# An antibody Fv against a DUF2249 protein

The starting design was an antibody Fv directed at a DUF2249 domain-containing protein from the Terrabacteria group. All structures and outcomes described here were computed from models of the interface, and none was measured.

Target sequence: MSENTQTANSSQTASAPVETLDVRTIVPMNRHTLIFQTFDALSNGAAFELVNDHDPKPLYYQFAAEMPGAFTWDYIERGPAVWRVRIGKPTKATLETESGKVG

Starting design: VH: EVQLVQSGAEVKKPGESLNISCKASGYSFTSSVIAWVRQLPGKGLEWMGIIYVGGGVARYSPSFQGQVTISADKSISTAYLQWRSLKASDSAVYYCARADGFDWTIDLWGRGTLVTVSS VL: QSVLTQPPSVSGAPGQRVTISCAGSSSNIGDGDYFYWYQQLPGTAPKLLIYGNSNRESGVPDRFSGSKSGTSASLAITGLQAEDEADYYCQSLDFDVEPKIVFGTGTKVTVL

Binder residues are marked HC (heavy chain) or LC (light chain), and unmarked residues belong to the target. Numbering is sequential along each chain.

CDR-H3 sat between two helical stretches of the target, Pro28 to Ile35 and Lys57 to Glu66. HC Phe102 reached into a pocket between them, and HC Asp103 formed a salt bridge with Arg31. CDR-H2 lay against the second stretch, CDR-L1 met the loop from Asp53 to Asp55, and CDR-L3 covered Lys57, Pro58 and Tyr61.

## The heavy-chain loops

The first variant changed HC Tyr52 to Lys in CDR-H2, where the ring had rested on Tyr61, Gln62, Ala65 and Glu66. Due to this mutation, the predicted interaction was undermined. Lysine kept only Gln62, and HC Val57 lost Ala65. A thin, flexible chain probably could not cover the helix as the ring had.

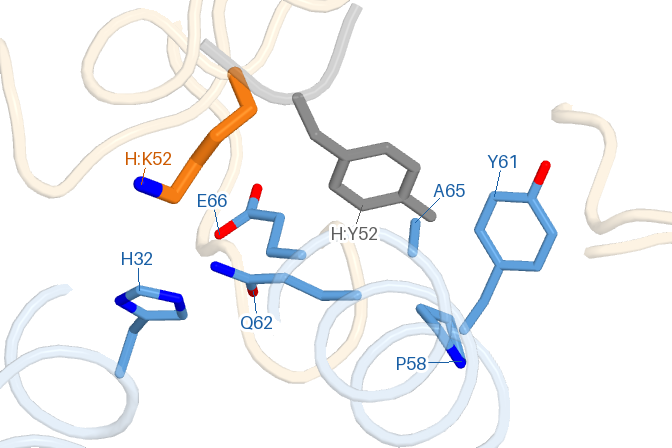
HC Tyr52 to Lys near Tyr61, Gln62, Ala65 and Glu66, with the old side chain gray, the new one orange and target residues blue. Dashes in these pictures mark polar contacts in a single prediction; the description keeps to bonds found in a majority of the models.

HC Asp103 to Gly removed the CDR-H3 side chain that paired with Arg31 and lay against His54. The variant showed essentially unchanged predicted binding. Glycine only grazed His54 and Pro58, and several nearby hydrogen bonds disappeared, so the salt bridge seemed dispensable.

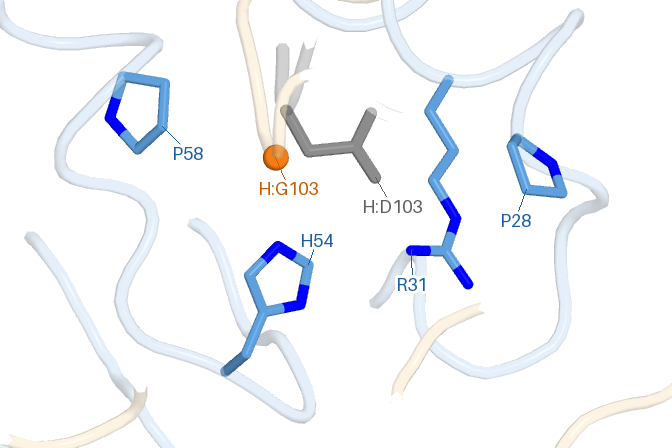
HC Asp103 to Gly, with Arg31, His54 and Pro58.

HC Ile34 to Leu altered a CDR-H1 residue with no stable target contact. The binder was predicted to end up binding about as well as before. Leucine also stayed clear of the target, as might be expected of a swap between similar side chains.

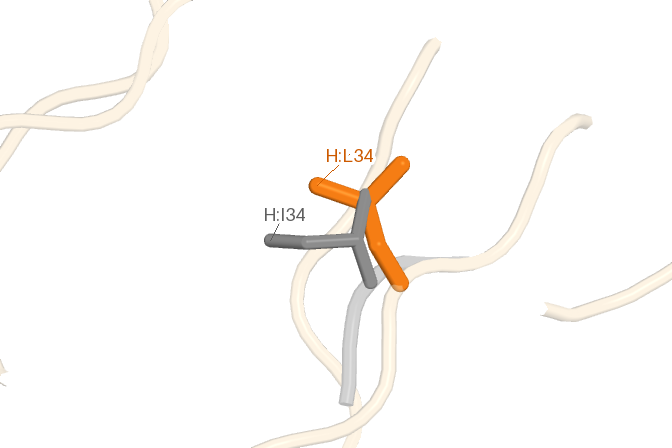
HC Ile34 to Leu, with no target residue close enough to draw.

HC Thr105 to Ser took a methyl group from a CDR-H3 residue resting on Pro28. The modelled interaction was undisturbed overall. Serine lost Pro28, and HC Phe102 lost its Pro56 contact and its backbone hydrogen bond to Leu59. The contacts did not explain why this cost so little.

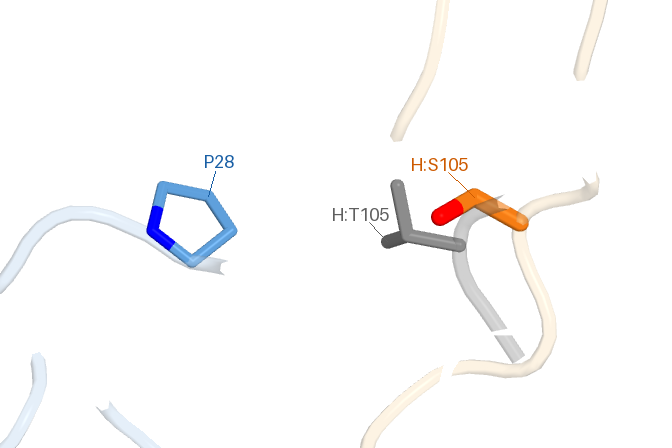
HC Thr105 to Ser, beside Pro28.

HC Gly54 to Leu added a side chain where CDR-H2 just brushed Glu66. This variant showed about the same computed binding. Leucine came no further into contact, suggesting that it found room but nothing useful to cover.

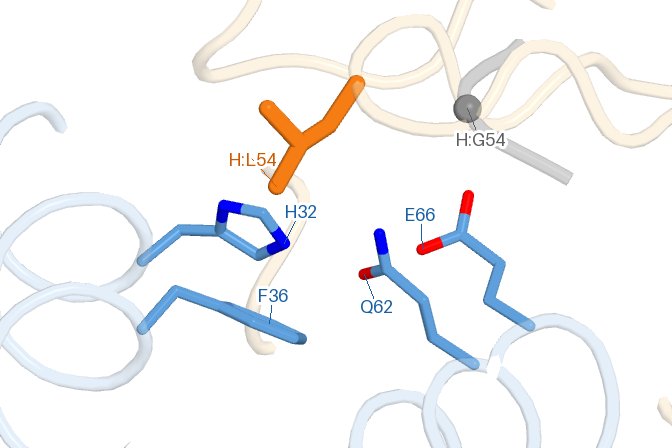
HC Gly54 to Leu, with His32, Phe36, Gln62 and Glu66.

HC Ser31 to Phe enlarged a CDR-H1 residue whose backbone hydrogen-bonded to His32. As for this mutation, predicted binding ended up much as before. The ring settled against His32 and Phe36, and the backbone added a bond to Gln62. Losses elsewhere, including the backbone bond from LC Gly32 to Asp55, may have offset these gains.

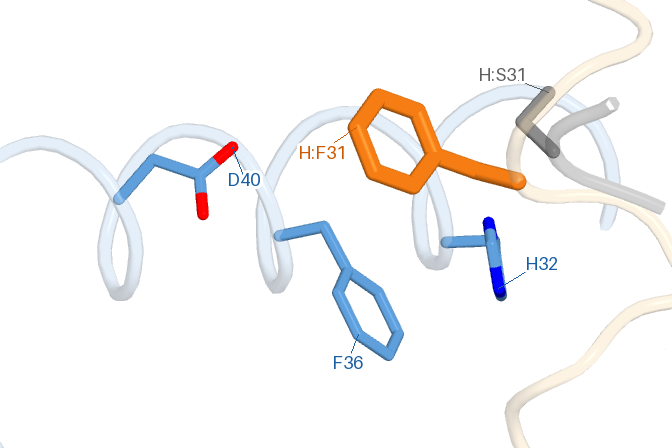
HC Ser31 to Phe, with His32, Phe36 and Asp40.

## CDR-H3 and the pocket beside Leu59

HC Asp100 to Ile replaced a charged residue lying against Met29. Due to this mutation, the predicted interaction was reinforced. Isoleucine leaned on His32 instead, and a nonpolar group was probably easier to bury against this helix than a carboxylate. The variant became the best design so far, and HC Ile100 was carried forward.

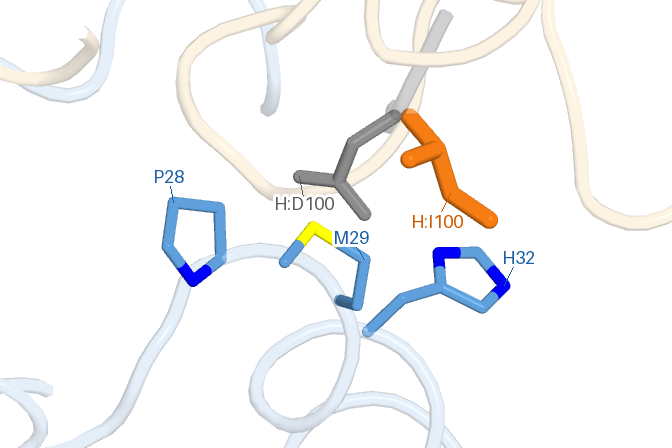
HC Asp100 to Ile, with Pro28, Met29 and His32.

HC Asp103 to Met put a longer, uncharged side chain in place of the partner of Arg31. The variant showed greatly reduced predicted binding. It could not be placed reliably on the target, so there were no contacts to interpret. Since glycine had been tolerated earlier, added bulk was a likelier cause than the missing salt bridge.

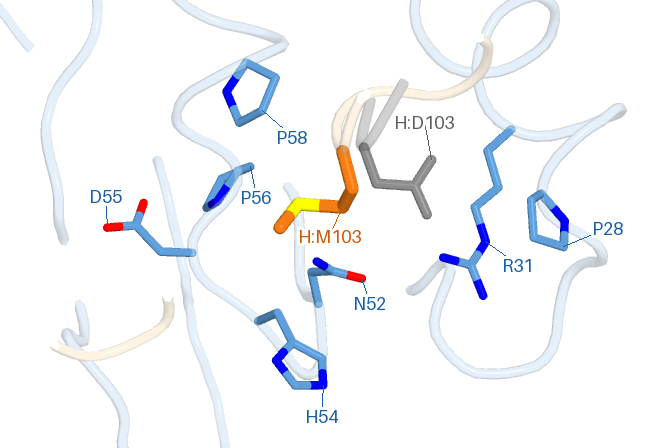
HC Asp103 to Met, with Arg31, His54, Asp55 and Pro58.

HC Phe102 to Leu shrank the residue touching Val23, Arg31, Ile35, Asn52, His54, Pro56 and Leu59. The binder was predicted to end up binding better. Leucine kept all of these except His54, along with the backbone bond to Leu59. Its compact, branched shape may have fitted the pocket more comfortably. HC Leu102 joined HC Ile100 in the best design so far.

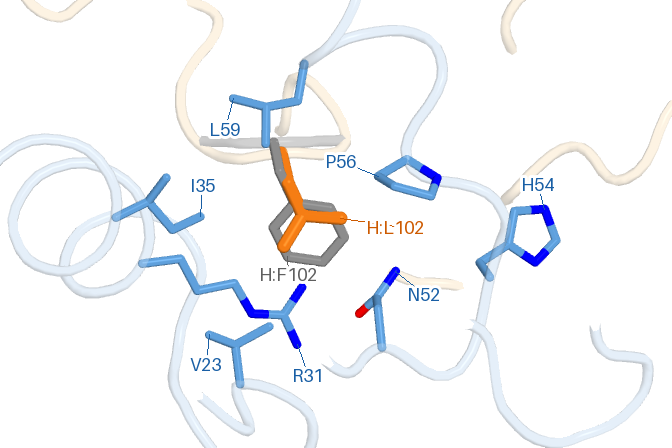
HC Phe102 to Leu, among Val23, Arg31, Ile35, Asn52, Pro56 and Leu59.

## The Tyr61 helix and the adjoining pocket

HC Tyr52 to Leu replaced the ring now spanning Tyr61, Gln62 and Ala65. The mutation undermined the computed interaction. Leucine reached only Tyr61, which gained a contact with HC Trp104 but lost those with LC Val97 and LC Glu98. As with lysine, the likely problem was poorer coverage of the helix.

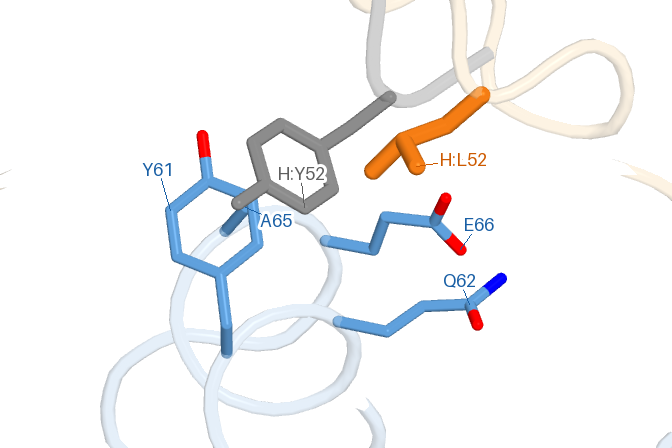
HC Tyr52 to Leu, with Tyr61, Gln62, Ala65 and Glu66.

HC Leu102 to Tyr put a polar ring where leucine had nestled among Val23, Ile35, Pro56 and Leu59. This variant showed reduced predicted binding. Tyrosine hydrogen-bonded to Arg31 and Asn52 but lost Val23 and Pro56, and the HC Asp103 salt bridge broke. The new bonds apparently did not make up for a poorer nonpolar fit.

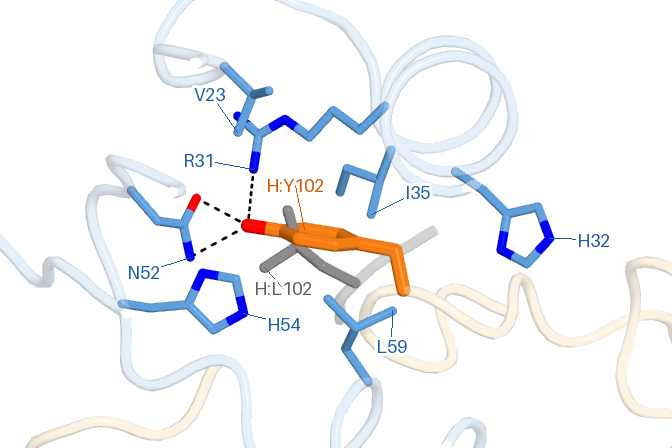
HC Leu102 to Tyr, among Val23, Arg31, Ile35, Asn52 and Leu59.

## CDR-L3

LC Leu93 to Ile shifted the branch point of a side chain resting on Pro58. The binder was expected to end up binding about as well as before. Isoleucine hardly reached Pro58, and HC Val57 lost Ala65. Gains elsewhere, including a salt bridge from LC Asp33 to Lys57, may have balanced this.

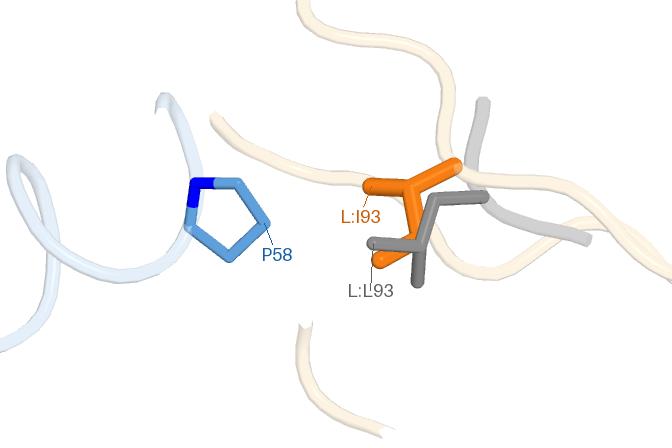
LC Leu93 to Ile, beside Pro58.

LC Asp96 to Leu removed a charge that had no lasting contact with the target. The predicted interaction was undisturbed. Leucine made no steady contact either, so the position probably lay outside the binding surface.

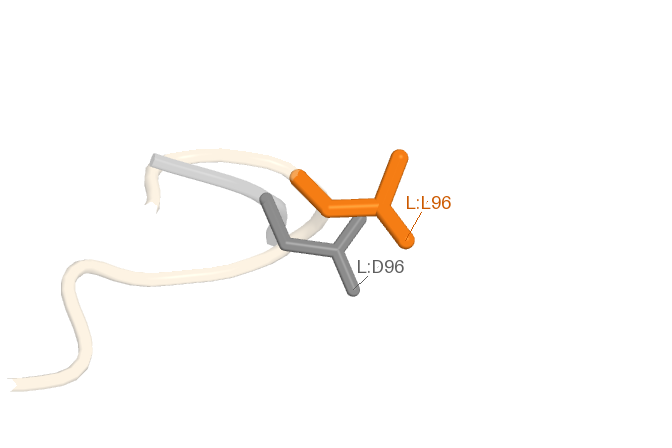
LC Asp96 to Leu, with no target residue within drawing range.

## The rim of the heavy-chain contact

HC Gly55 to Tyr placed a large ring where CDR-H2 skimmed Ala65 and Glu66. The variant showed sharply reduced binding in the model. Tyrosine lay against Glu66, but HC Tyr52 lost Tyr61, HC Val57 lost Ala65 and HC Ser31 stopped packing against His32. The ring may have pushed the heavy chain outward, or the turn may have needed glycine's flexibility.

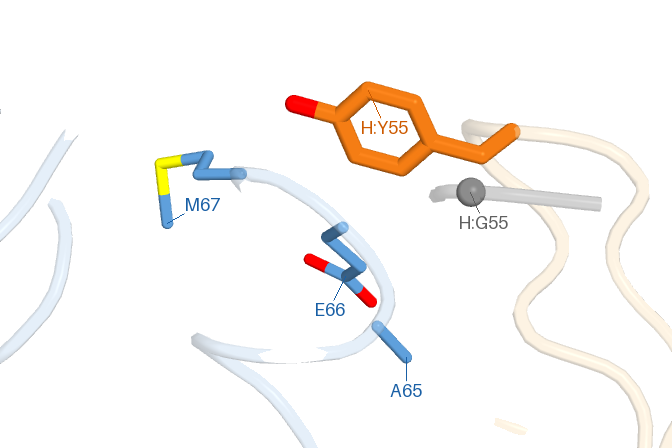
HC Gly55 to Tyr, with Ala65, Glu66 and Met67.

HC Asp107 to Val changed a residue at the base of CDR-H3 that only grazed Met29. As for this mutation, the binder was predicted to end up binding worse. Valine did pack against Met29, but HC Leu102 lost its backbone bond to Leu59. That bond had been lost harmlessly before, so a wider change in loop shape may have been responsible.

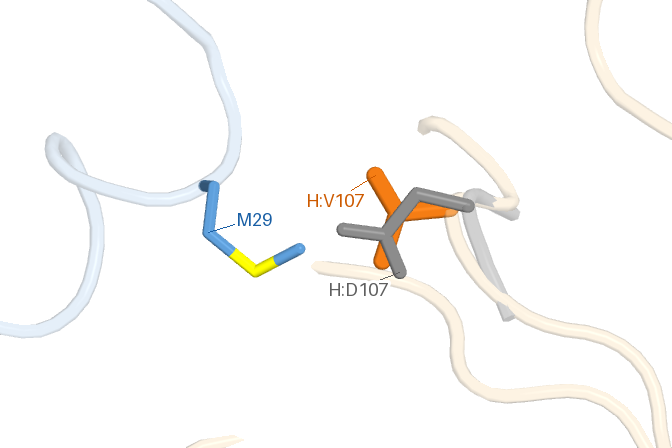
HC Asp107 to Val, beside Met29.

HC Val33 to Ile lengthened a CDR-H1 side chain that scarcely reached Gln62. Due to this mutation, the predicted interaction was reinforced. Isoleucine packed against Gln62, its extra carbon probably closing a small gap, and it was kept.

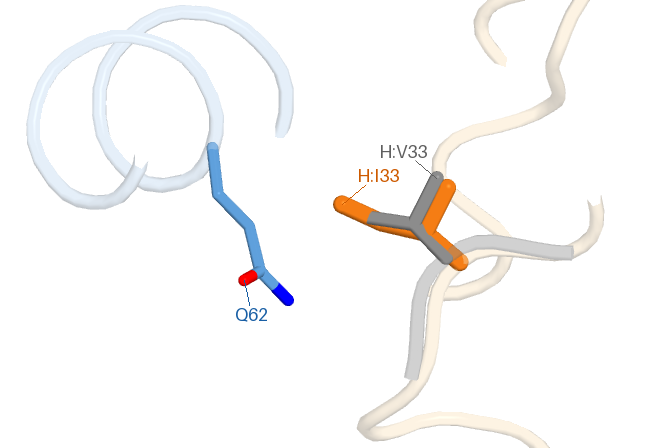
HC Val33 to Ile, beside Gln62.

## What the target wants from a binder

The best design overall combined HC Val33 to Ile, HC Asp100 to Ile and HC Phe102 to Leu. It was predicted to bind far better than the starting design, with moderate confidence in the modelled interface.

Final design: VH: EVQLVQSGAEVKKPGESLNISCKASGYSFTSSIIAWVRQLPGKGLEWMGIIYVGGGVARYSPSFQGQVTISADKSISTAYLQWRSLKASDSAVYYCARAIGLDWTIDLWGRGTLVTVSS VL: QSVLTQPPSVSGAPGQRVTISCAGSSSNIGDGDYFYWYQQLPGTAPKLLIYGNSNRESGVPDRFSGSKSGTSASLAITGLQAEDEADYYCQSLDFDVEPKIVFGTGTKVTVL

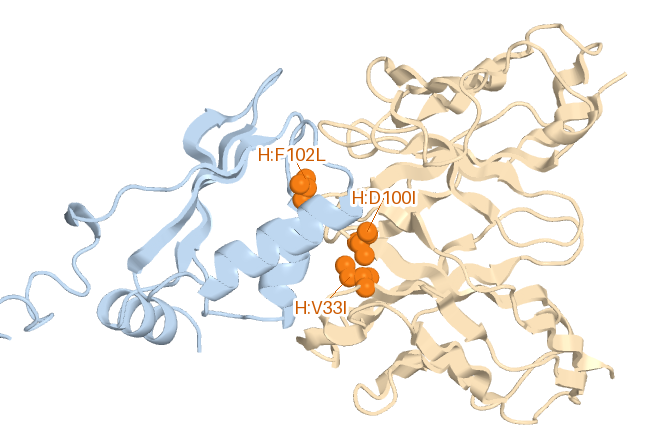
The final complex, with the target pale blue, the binder pale orange and the side chains that differ from the start as orange spheres.

The predictions favored well-fitted aliphatic side chains at three sites: leucine at HC 102 in the pocket by Ile35 and Leu59, isoleucine at HC 100, which finally rested on Pro28 and Met29, and isoleucine at HC 33 against Gln62. They also favored the broad ring of HC Tyr52 across Tyr61, Gln62 and Ala65. HC Trp104 on Pro58, LC Tyr34 at Asp53 and His54, and LC Phe95 on Lys57, Pro58 and Tyr61 supported the interface, but were never varied.

The predictions favored keeping glycine at HC 55, aspartate at HC 107 and a small residue at HC 103, whose salt bridge was absent from the final model. They argued against rings at HC 55 and HC 102, methionine at HC 103, and lysine or leucine at HC 52. Added hydrophobic bulk or extra contacts alone did not ensure better predicted binding.